The target is the twitching motility protein PilT from Eubacteriales: MVTLIAGKKGTGKSKEIVKMANDMVAQVKGDAIFIDDDNRAMYDLLHELRFINIKEFPIETGEEFLGFICGLISNNYDIQKIFIDGILNCVKIEPDRLPAWFKKIEDISTAFSVDFIITMNYELPLPEALQNYMR

The starting design is a 63-residue minibinder: SMEEVAQELRSIARKLFAIAEELEEKYGPDDKLAYQVENIGYAVIFAFLQASKVAKKLREEAQ

Predicted complex (target, then binder):
Amino acid sequence: MVTLIAGKKGTGKSKEIVKMANDMVAQVKGDAIFIDDDNRAMYDLLHELRFINIKEFPIETGEEFLGFICGLISNNYDIQKIFIDGILNCVKIEPDRLPAWFKKIEDISTAFSVDFIITMNYELPLPEALQNYMR
Amino acid sequence: SMEEVAQELRSIARKLFAIAEELEEKYGPDDKLAYQVENIGYAVIFAFLQASKVAKKLREEAQ
């Protein structure tokens, strides 16, 4: 399942996804991954969460980010949840390509049985194609 | 060099994504072959990232 938390910068989305990750990690039977574009959230996350700073990898496109995700999952079948804070800070995805990108992450979610929780800085309203992922 | 190998892998992945996009345009966004080609692209990207990591380690060891 793919869950999207979207809204303007500064509306508390990063604090919300950190709280969700900390609340949910005790219920995850396998691994939970938290991806961000800097290290600030790491100091607020429980140690059970595996933190990744995406900027440590030479990832430039939405497809490259998906390749990274597929590689993580394929090399660790115990991953059950992936939290992504600030997807548009992690990787540049043109607005008209967002629906296709989210369809691809949904396909990965279904194929591997991994839940994705994603925050996105975006001025509402969302395109209709993305509203189905909204929490 | 490993850096050259990494960049070749990235170039191959870009070609695979372009082919998948063409298949989706011709046959629809749920086309099975397009999906298979995309998955090859994702695997090649992961190889690129691993090759890049090795290239970085070799540079650091050489000082």

The site on the target combines a loop, Phe57 to Glu60, with a helical stretch from Glu63 to Asn75 and nearby helical residues such as Arg97, Lys103, Lys104 and Asp107. The binder faces it with two helices. All structures and binding outcomes here are computed, not measured. Each change is made to the template, the best binder so far.

Is changing Tyr42 to His, in the binder's second helix, likely to hurt the interaction?

Result: Yes, predicted binding suffers badly. Tyrosine lies against target Leu66, Gly67 and Cys70, whereas the histidine design cannot be placed reliably. A smaller, more polar ring probably covers this nonpolar patch poorly.

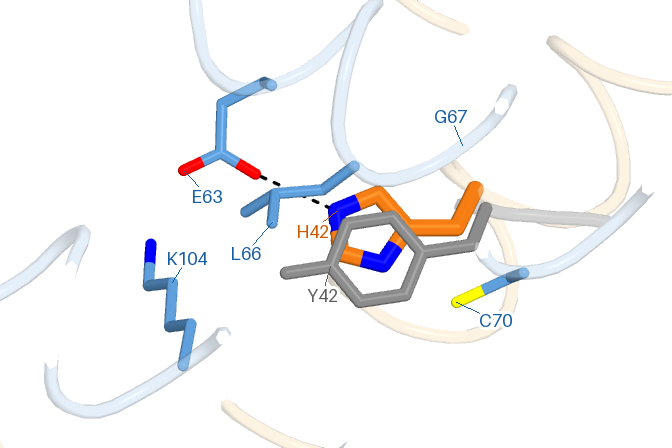
Tyr42 to His near target Leu66, Gly67 and Cys70, with the old side chain gray, the new one orange and target residues blue. Only one of the repeated predictions is pictured each time, with dashes for its possible hydrogen bonds; only those that persist from model to model count as bonds in the text.

How would Ser52 to Ala, further along that helix, change the interaction?

Result: It is predicted to weaken it. Serine only grazes target Pro58, while alanine rests against it. The closer contact does not explain the decline, so we keep serine.

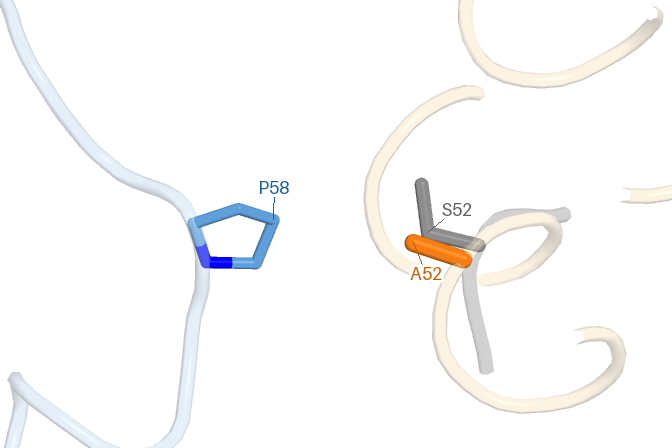
Ser52 to Ala beside target Pro58.

Does Ile45 to Phe, in the second helix, push affinity up or down?

Result: Up, by a large predicted margin. Phenylalanine keeps isoleucine's contacts with target Glu64 and Gly67 and also reaches Ile59. Glycine has no side chain, so a broad ring plausibly fills the space beside it better. Binder Arg14 gains salt bridges to target Glu60 and Glu64, while binder Phe46 loses target Asn75 and binder Leu49 loses Ile59. This design becomes the template.

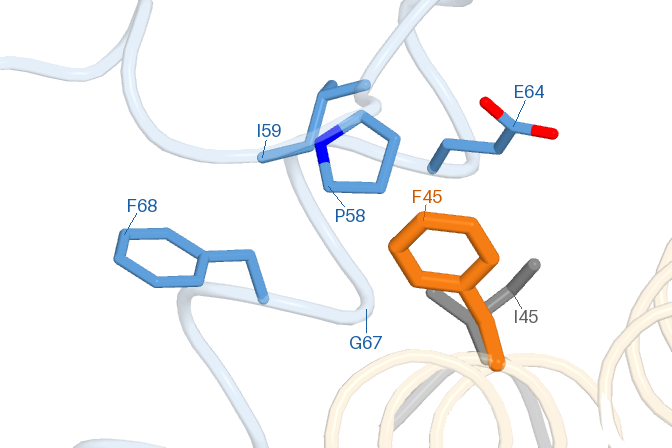
Ile45 to Phe among target Ile59, Glu64 and Gly67.

Is binding lost with Tyr42 to Phe, in the second helix?

Result: Yes, predicted binding declines. The ring still meets target Leu66, Gly67 and Cys70 and adds Glu63, but binder Asp30 loses a salt bridge to target Lys103. With histidine also faring poorly, tyrosine's ring and hydroxyl both seem useful, although no hydrogen bond accounts for the preference.

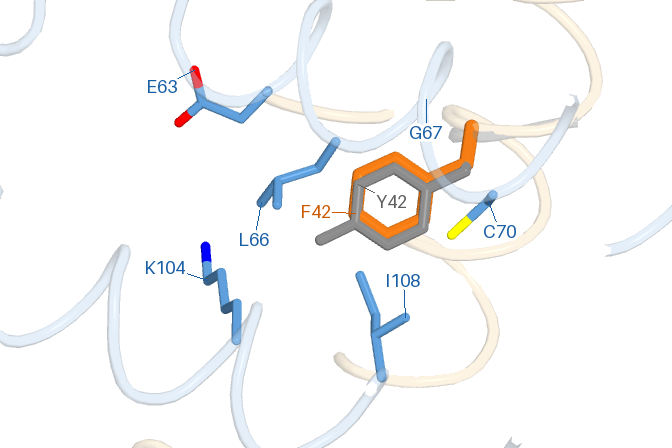
Tyr42 to Phe beside target Glu63, Leu66, Gly67 and Cys70.

Would Phe45 to Tyr, in the same helix, be likely to hurt?

Result: Yes, the predicted loss is large. Tyrosine keeps target Glu64 and Gly67, trades Ile59 for Phe68 and hydrogen-bonds to the Pro58 backbone. Binder Arg10 now leans on Pro58 and loses its salt bridge to target Glu60. Accommodating the hydroxyl apparently costs more than its hydrogen bond returns.

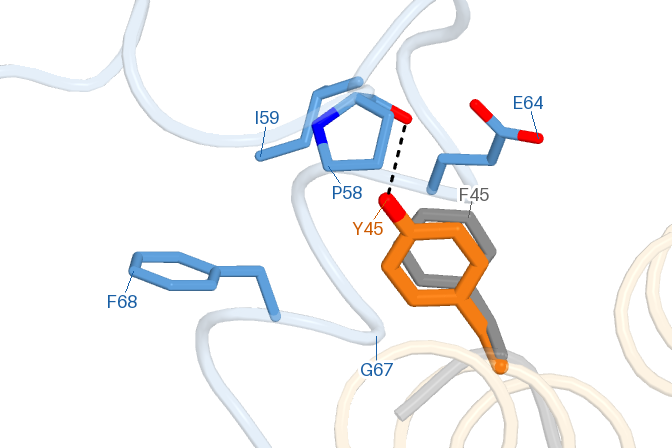
Phe45 to Tyr among target Pro58, Ile59, Glu64, Gly67 and Phe68.

What would Phe48 to His, a turn further along, do to the interaction?

Result: It would weaken it sharply, the prediction says. Phenylalanine sits against target Pro58, which histidine hardly reaches. Proline's ring makes a good partner for an aromatic face, and the smaller, more polar histidine seems a poor substitute.

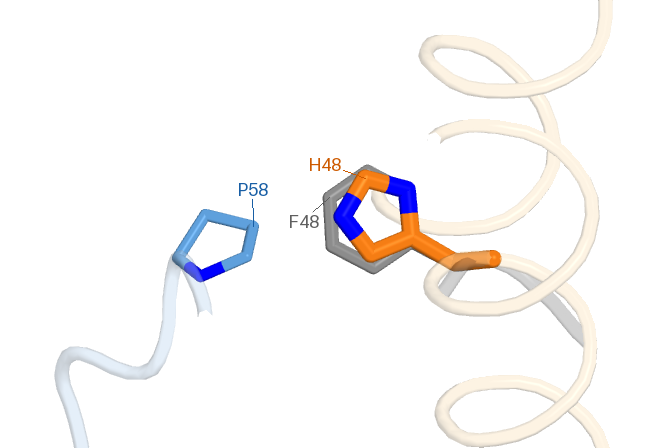
Phe48 to His beside target Pro58.

Which way does Phe17 to Ala, in the first helix, move affinity?

Result: Far down, as modelled. Phenylalanine covers target Glu63, and alanine only brushes it. Binder Glu38 now lies near the like-charged Glu63, and binder Glu24 loses its salt bridge to target Lys104. Even a glutamate offers carbon atoms to pack against, and removing that cover may unsettle the neighbours.

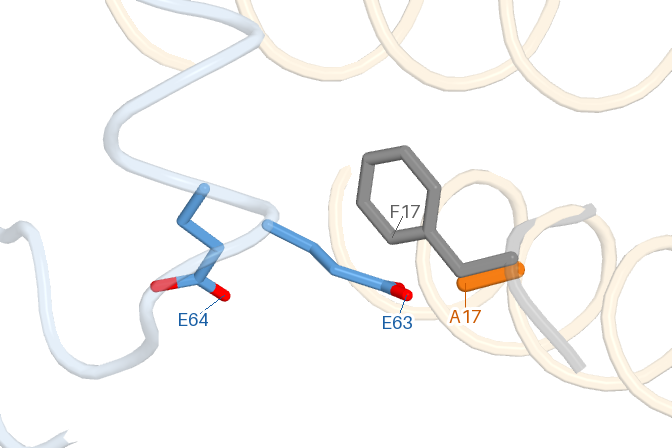
Phe17 to Ala near target Glu63 and Glu64.

Do we lose binding with Leu49 to Arg, in the second helix?

Result: Yes, predicted binding falls steeply. Leucine nestles against target Pro58 and Phe68, while arginine yields no dependable arrangement of the complex. A long, charged side chain probably fits badly in this nonpolar corner.

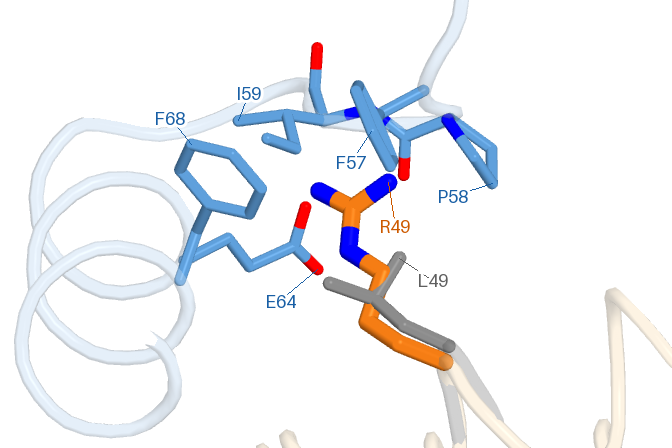
Leu49 to Arg, laid onto the earlier design's pose, near target Phe57, Pro58 and Phe68.

Is Arg10 to Lys, in the first helix, likely to harm the interaction?

Result: Yes, the computed harm is severe. Arginine hydrogen-bonds to the backbone of target Pro58 and forms salt bridges with Glu60 and Glu64; lysine keeps only Glu60. Binder Phe45 also slips off target Gly67, and binder Glu24 parts from target Lys104. Arginine's branched tip can serve several partners at once, which likely matters beyond its charge.

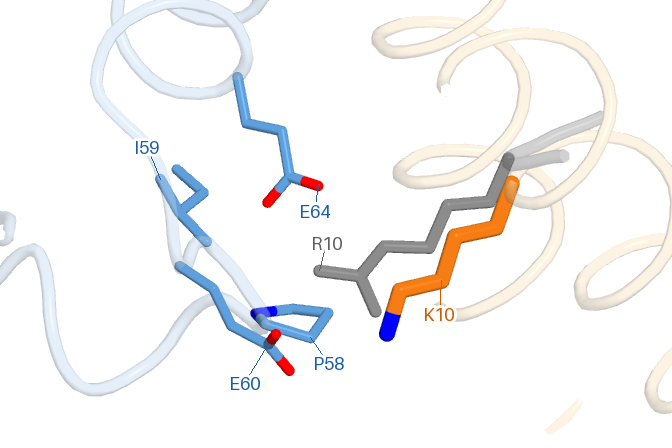
Arg10 to Lys near target Pro58, Glu60 and Glu64.

How would Leu49 to Phe, in the second helix, alter the interaction?

Result: It is expected to weaken it greatly. Leucine's fit against target Pro58 and Phe68 gives way to an uncertain placement of the binder. Phenylalanine is nonpolar too, so size or shape is the likely problem.

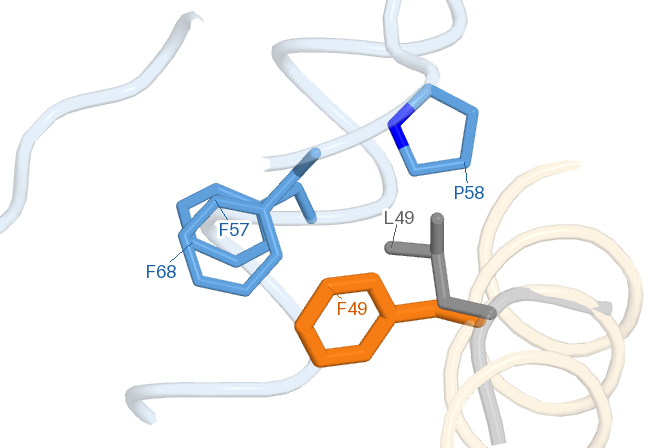
Leu49 to Phe near target Phe57, Pro58 and Phe68.

Does Arg10 to Asn, in the first helix, raise or lower affinity?

Result: Predicted affinity drops a long way. No reliable binding position emerges to replace the one in which arginine links target Pro58, Glu60 and Glu64. Asparagine is short and neutral, so it presumably lacks both the reach and the charge.

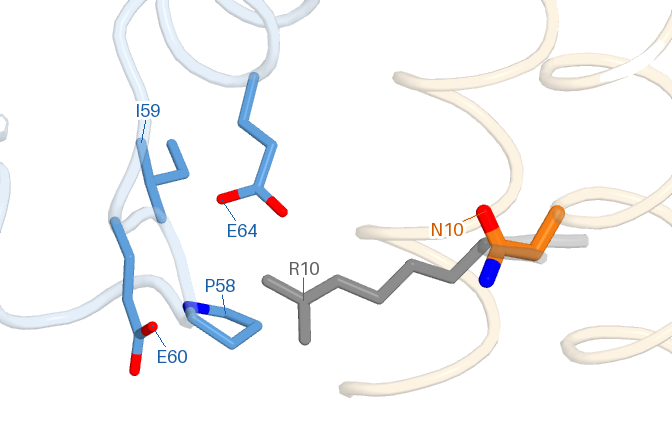
Arg10 to Asn near target Pro58, Glu60 and Glu64.

Is binding lost with Ala47 to Lys, in the second helix?

Result: No, predicted binding improves. Neither side chain keeps a lasting contact with the target. Binder Tyr42 gains contact with target Glu63, but it also does so in the poorer Phe45 to Tyr and Phe48 to His designs, so the contacts leave this gain unexplained. Lys47 joins Phe45 in the template.

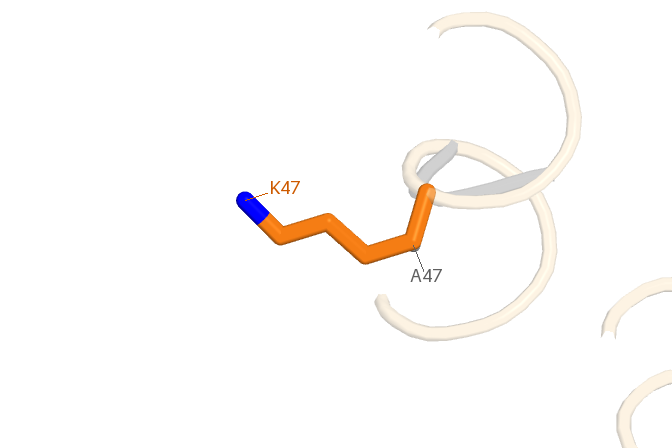
Ala47 to Lys, with no target residue close enough to draw.

Would you expect Phe45 to Asn, in the second helix, to hurt?

Result: Yes, it likely hurts a great deal. Phenylalanine spans target Ile59, Glu64 and Gly67, whereas asparagine leaves the binder's position in doubt. A small polar amide probably cannot fill the space.

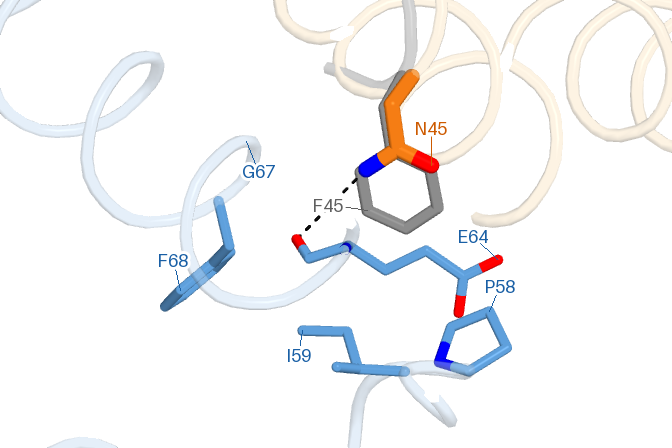
Phe45 to Asn near target Ile59, Glu64 and Gly67.

And how would Phe45 to Arg, at that same position, affect the interaction?

Result: It would weaken it markedly in the model. The ring's contacts with target Ile59, Glu64 and Gly67 have no trustworthy replacement, because the complex cannot be placed with confidence. Despite the nearby glutamates, this position appears to need a flat, nonpolar surface.

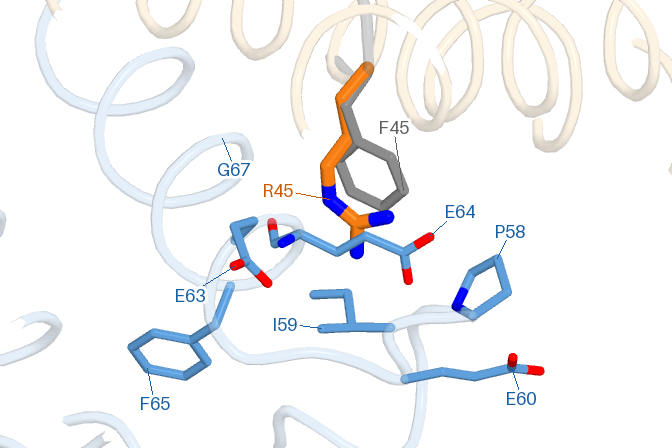
Phe45 to Arg, laid onto the earlier design's pose, near target Ile59, Glu60, Glu64 and Gly67.

Does Glu21 to Thr, in the first helix, send affinity up or down?

Result: Neither direction, the prediction suggests. Glutamate forms a salt bridge with target Arg97, while threonine just skims Arg97 and Glu63. The bridge seems to add little overall, perhaps because acidic Glu63 is so near. The template keeps Glu21.

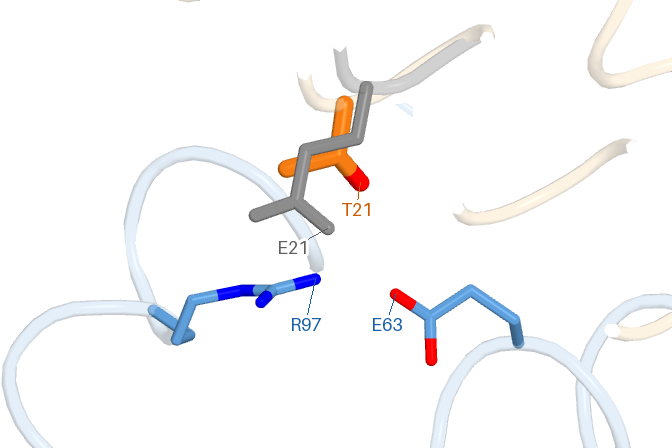
Glu21 to Thr near target Glu63 and Arg97.

Does binding suffer with Glu21 to Asp, at the same spot?

Result: Yes, modelled binding declines. Aspartate keeps the bridge to target Arg97 and adds one to Lys104, but its charge sits close to Glu63. Repulsion, along with aspartate's poor fit in helices, may outweigh the extra pairing; neutral threonine faces no such repulsion.

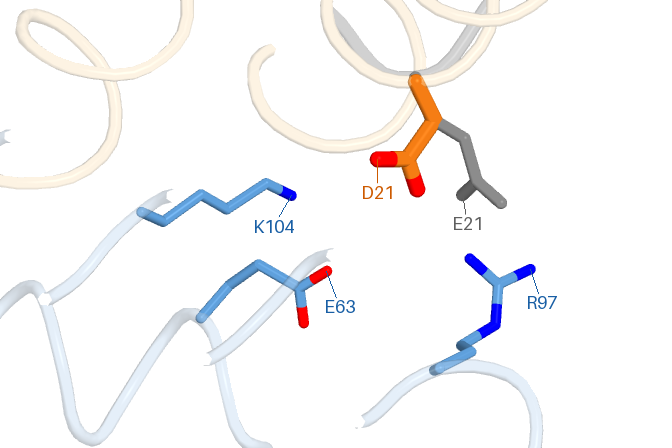
Glu21 to Asp among target Glu63, Arg97 and Lys104.

Is Tyr35 to Lys, early in the second helix, likely to hurt?

Result: No, it is predicted to help. Tyrosine makes only glancing contact with target Asp107 and Ala111, whereas lysine forms a salt bridge with Asp107. That pairing seems to outweigh the like charges now close together: binder Lys35 with target Lys103, and binder Asp30 with Asp107. Binder Arg10 also settles against target Glu60. We carry Lys35 forward.

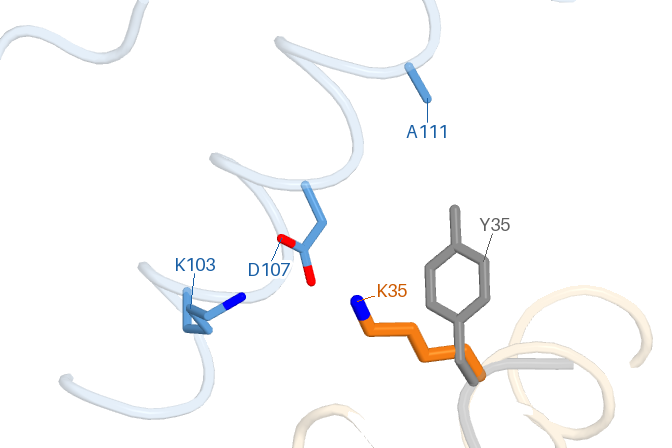
Tyr35 to Lys near target Lys103, Asp107 and Ala111.

How would Leu49 to Phe, in the second helix, change the interaction on this template?

Result: Predicted binding is again much weaker. This time the binder can be placed: the ring keeps leucine's contact with target Phe68 but trades Pro58 for Phe57. Binder Asp30 moves away from like-charged target Asp107, yet that relief does not rescue the design. Leucine's shape still seems the better fit.

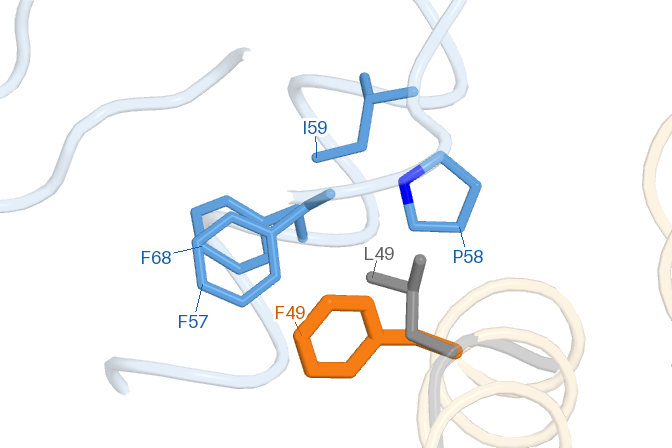
Leu49 to Phe among target Phe57, Pro58, Ile59 and Phe68.

Does Glu24 to Phe, late in the first helix, push affinity up or down?

Result: Neither, as far as the computation shows. Glutamate's salt bridge to target Lys104 becomes a faint touch from the ring, and binder Pro29 comes to rest on target Lys103. Either the bridge is dispensable or the new contact offsets its loss. The template keeps Glu24.

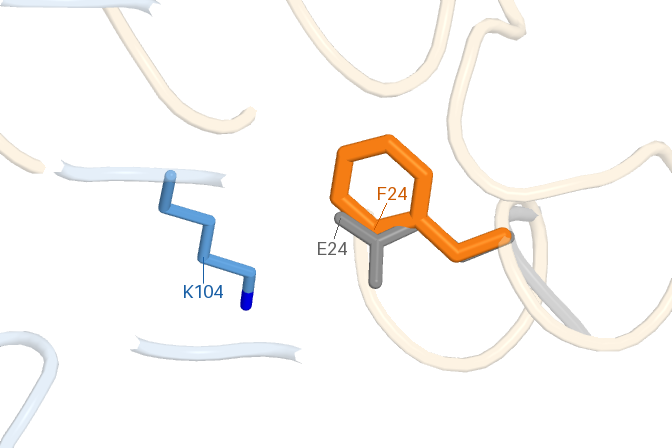
Glu24 to Phe beside target Lys104.

The best design overall carries Ile45 to Phe, Ala47 to Lys and Tyr35 to Lys. It is predicted to bind far better than the starting design, with a confidently modelled interface: SMEEVAQELRSIARKLFAIAEELEEKYGPDDKLAKQVENIGYAVFFKFLQASKVAKKLREEAQ

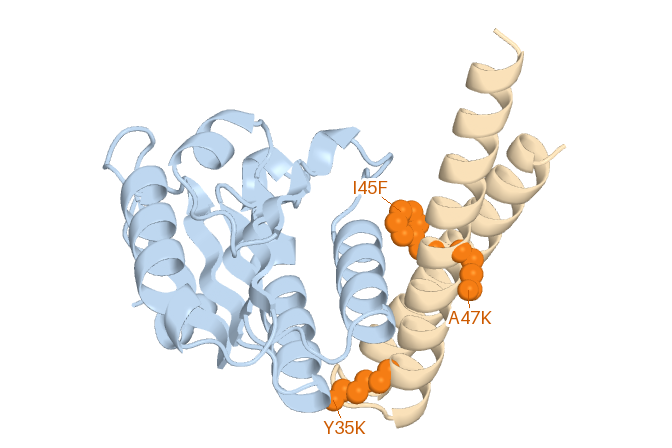
The final complex, with the target pale blue, the binder pale orange and the side chains that differ from the start as orange spheres.

What, then, does this target want from a binder? The predictions favor a closely fitted, largely aromatic core: Phe45 over target Ile59, Glu64 and Gly67; Tyr42 over Leu66, Gly67 and Cys70; Phe48 on Pro58; Leu49 between Pro58 and Phe68; and Phe17 against Glu63.

Around that core, they favor positive charge facing the target's acids. Binder position 10 needs arginine to join the Pro58 backbone, Glu60 and Glu64, and position 35 benefits from lysine opposite Asp107. Binder Lys47 and Ser52 are preferred to alanine for reasons the contacts do not reveal, while position 21 tolerates threonine and position 24 phenylalanine.

The predictions argue against adding polarity or charge to the core, even a hydroxyl at binder position 45. They also disfavor smaller side chains at 10, 17, 42 and 48, a bulkier one at 49, and aspartate at 21, close to target Glu63.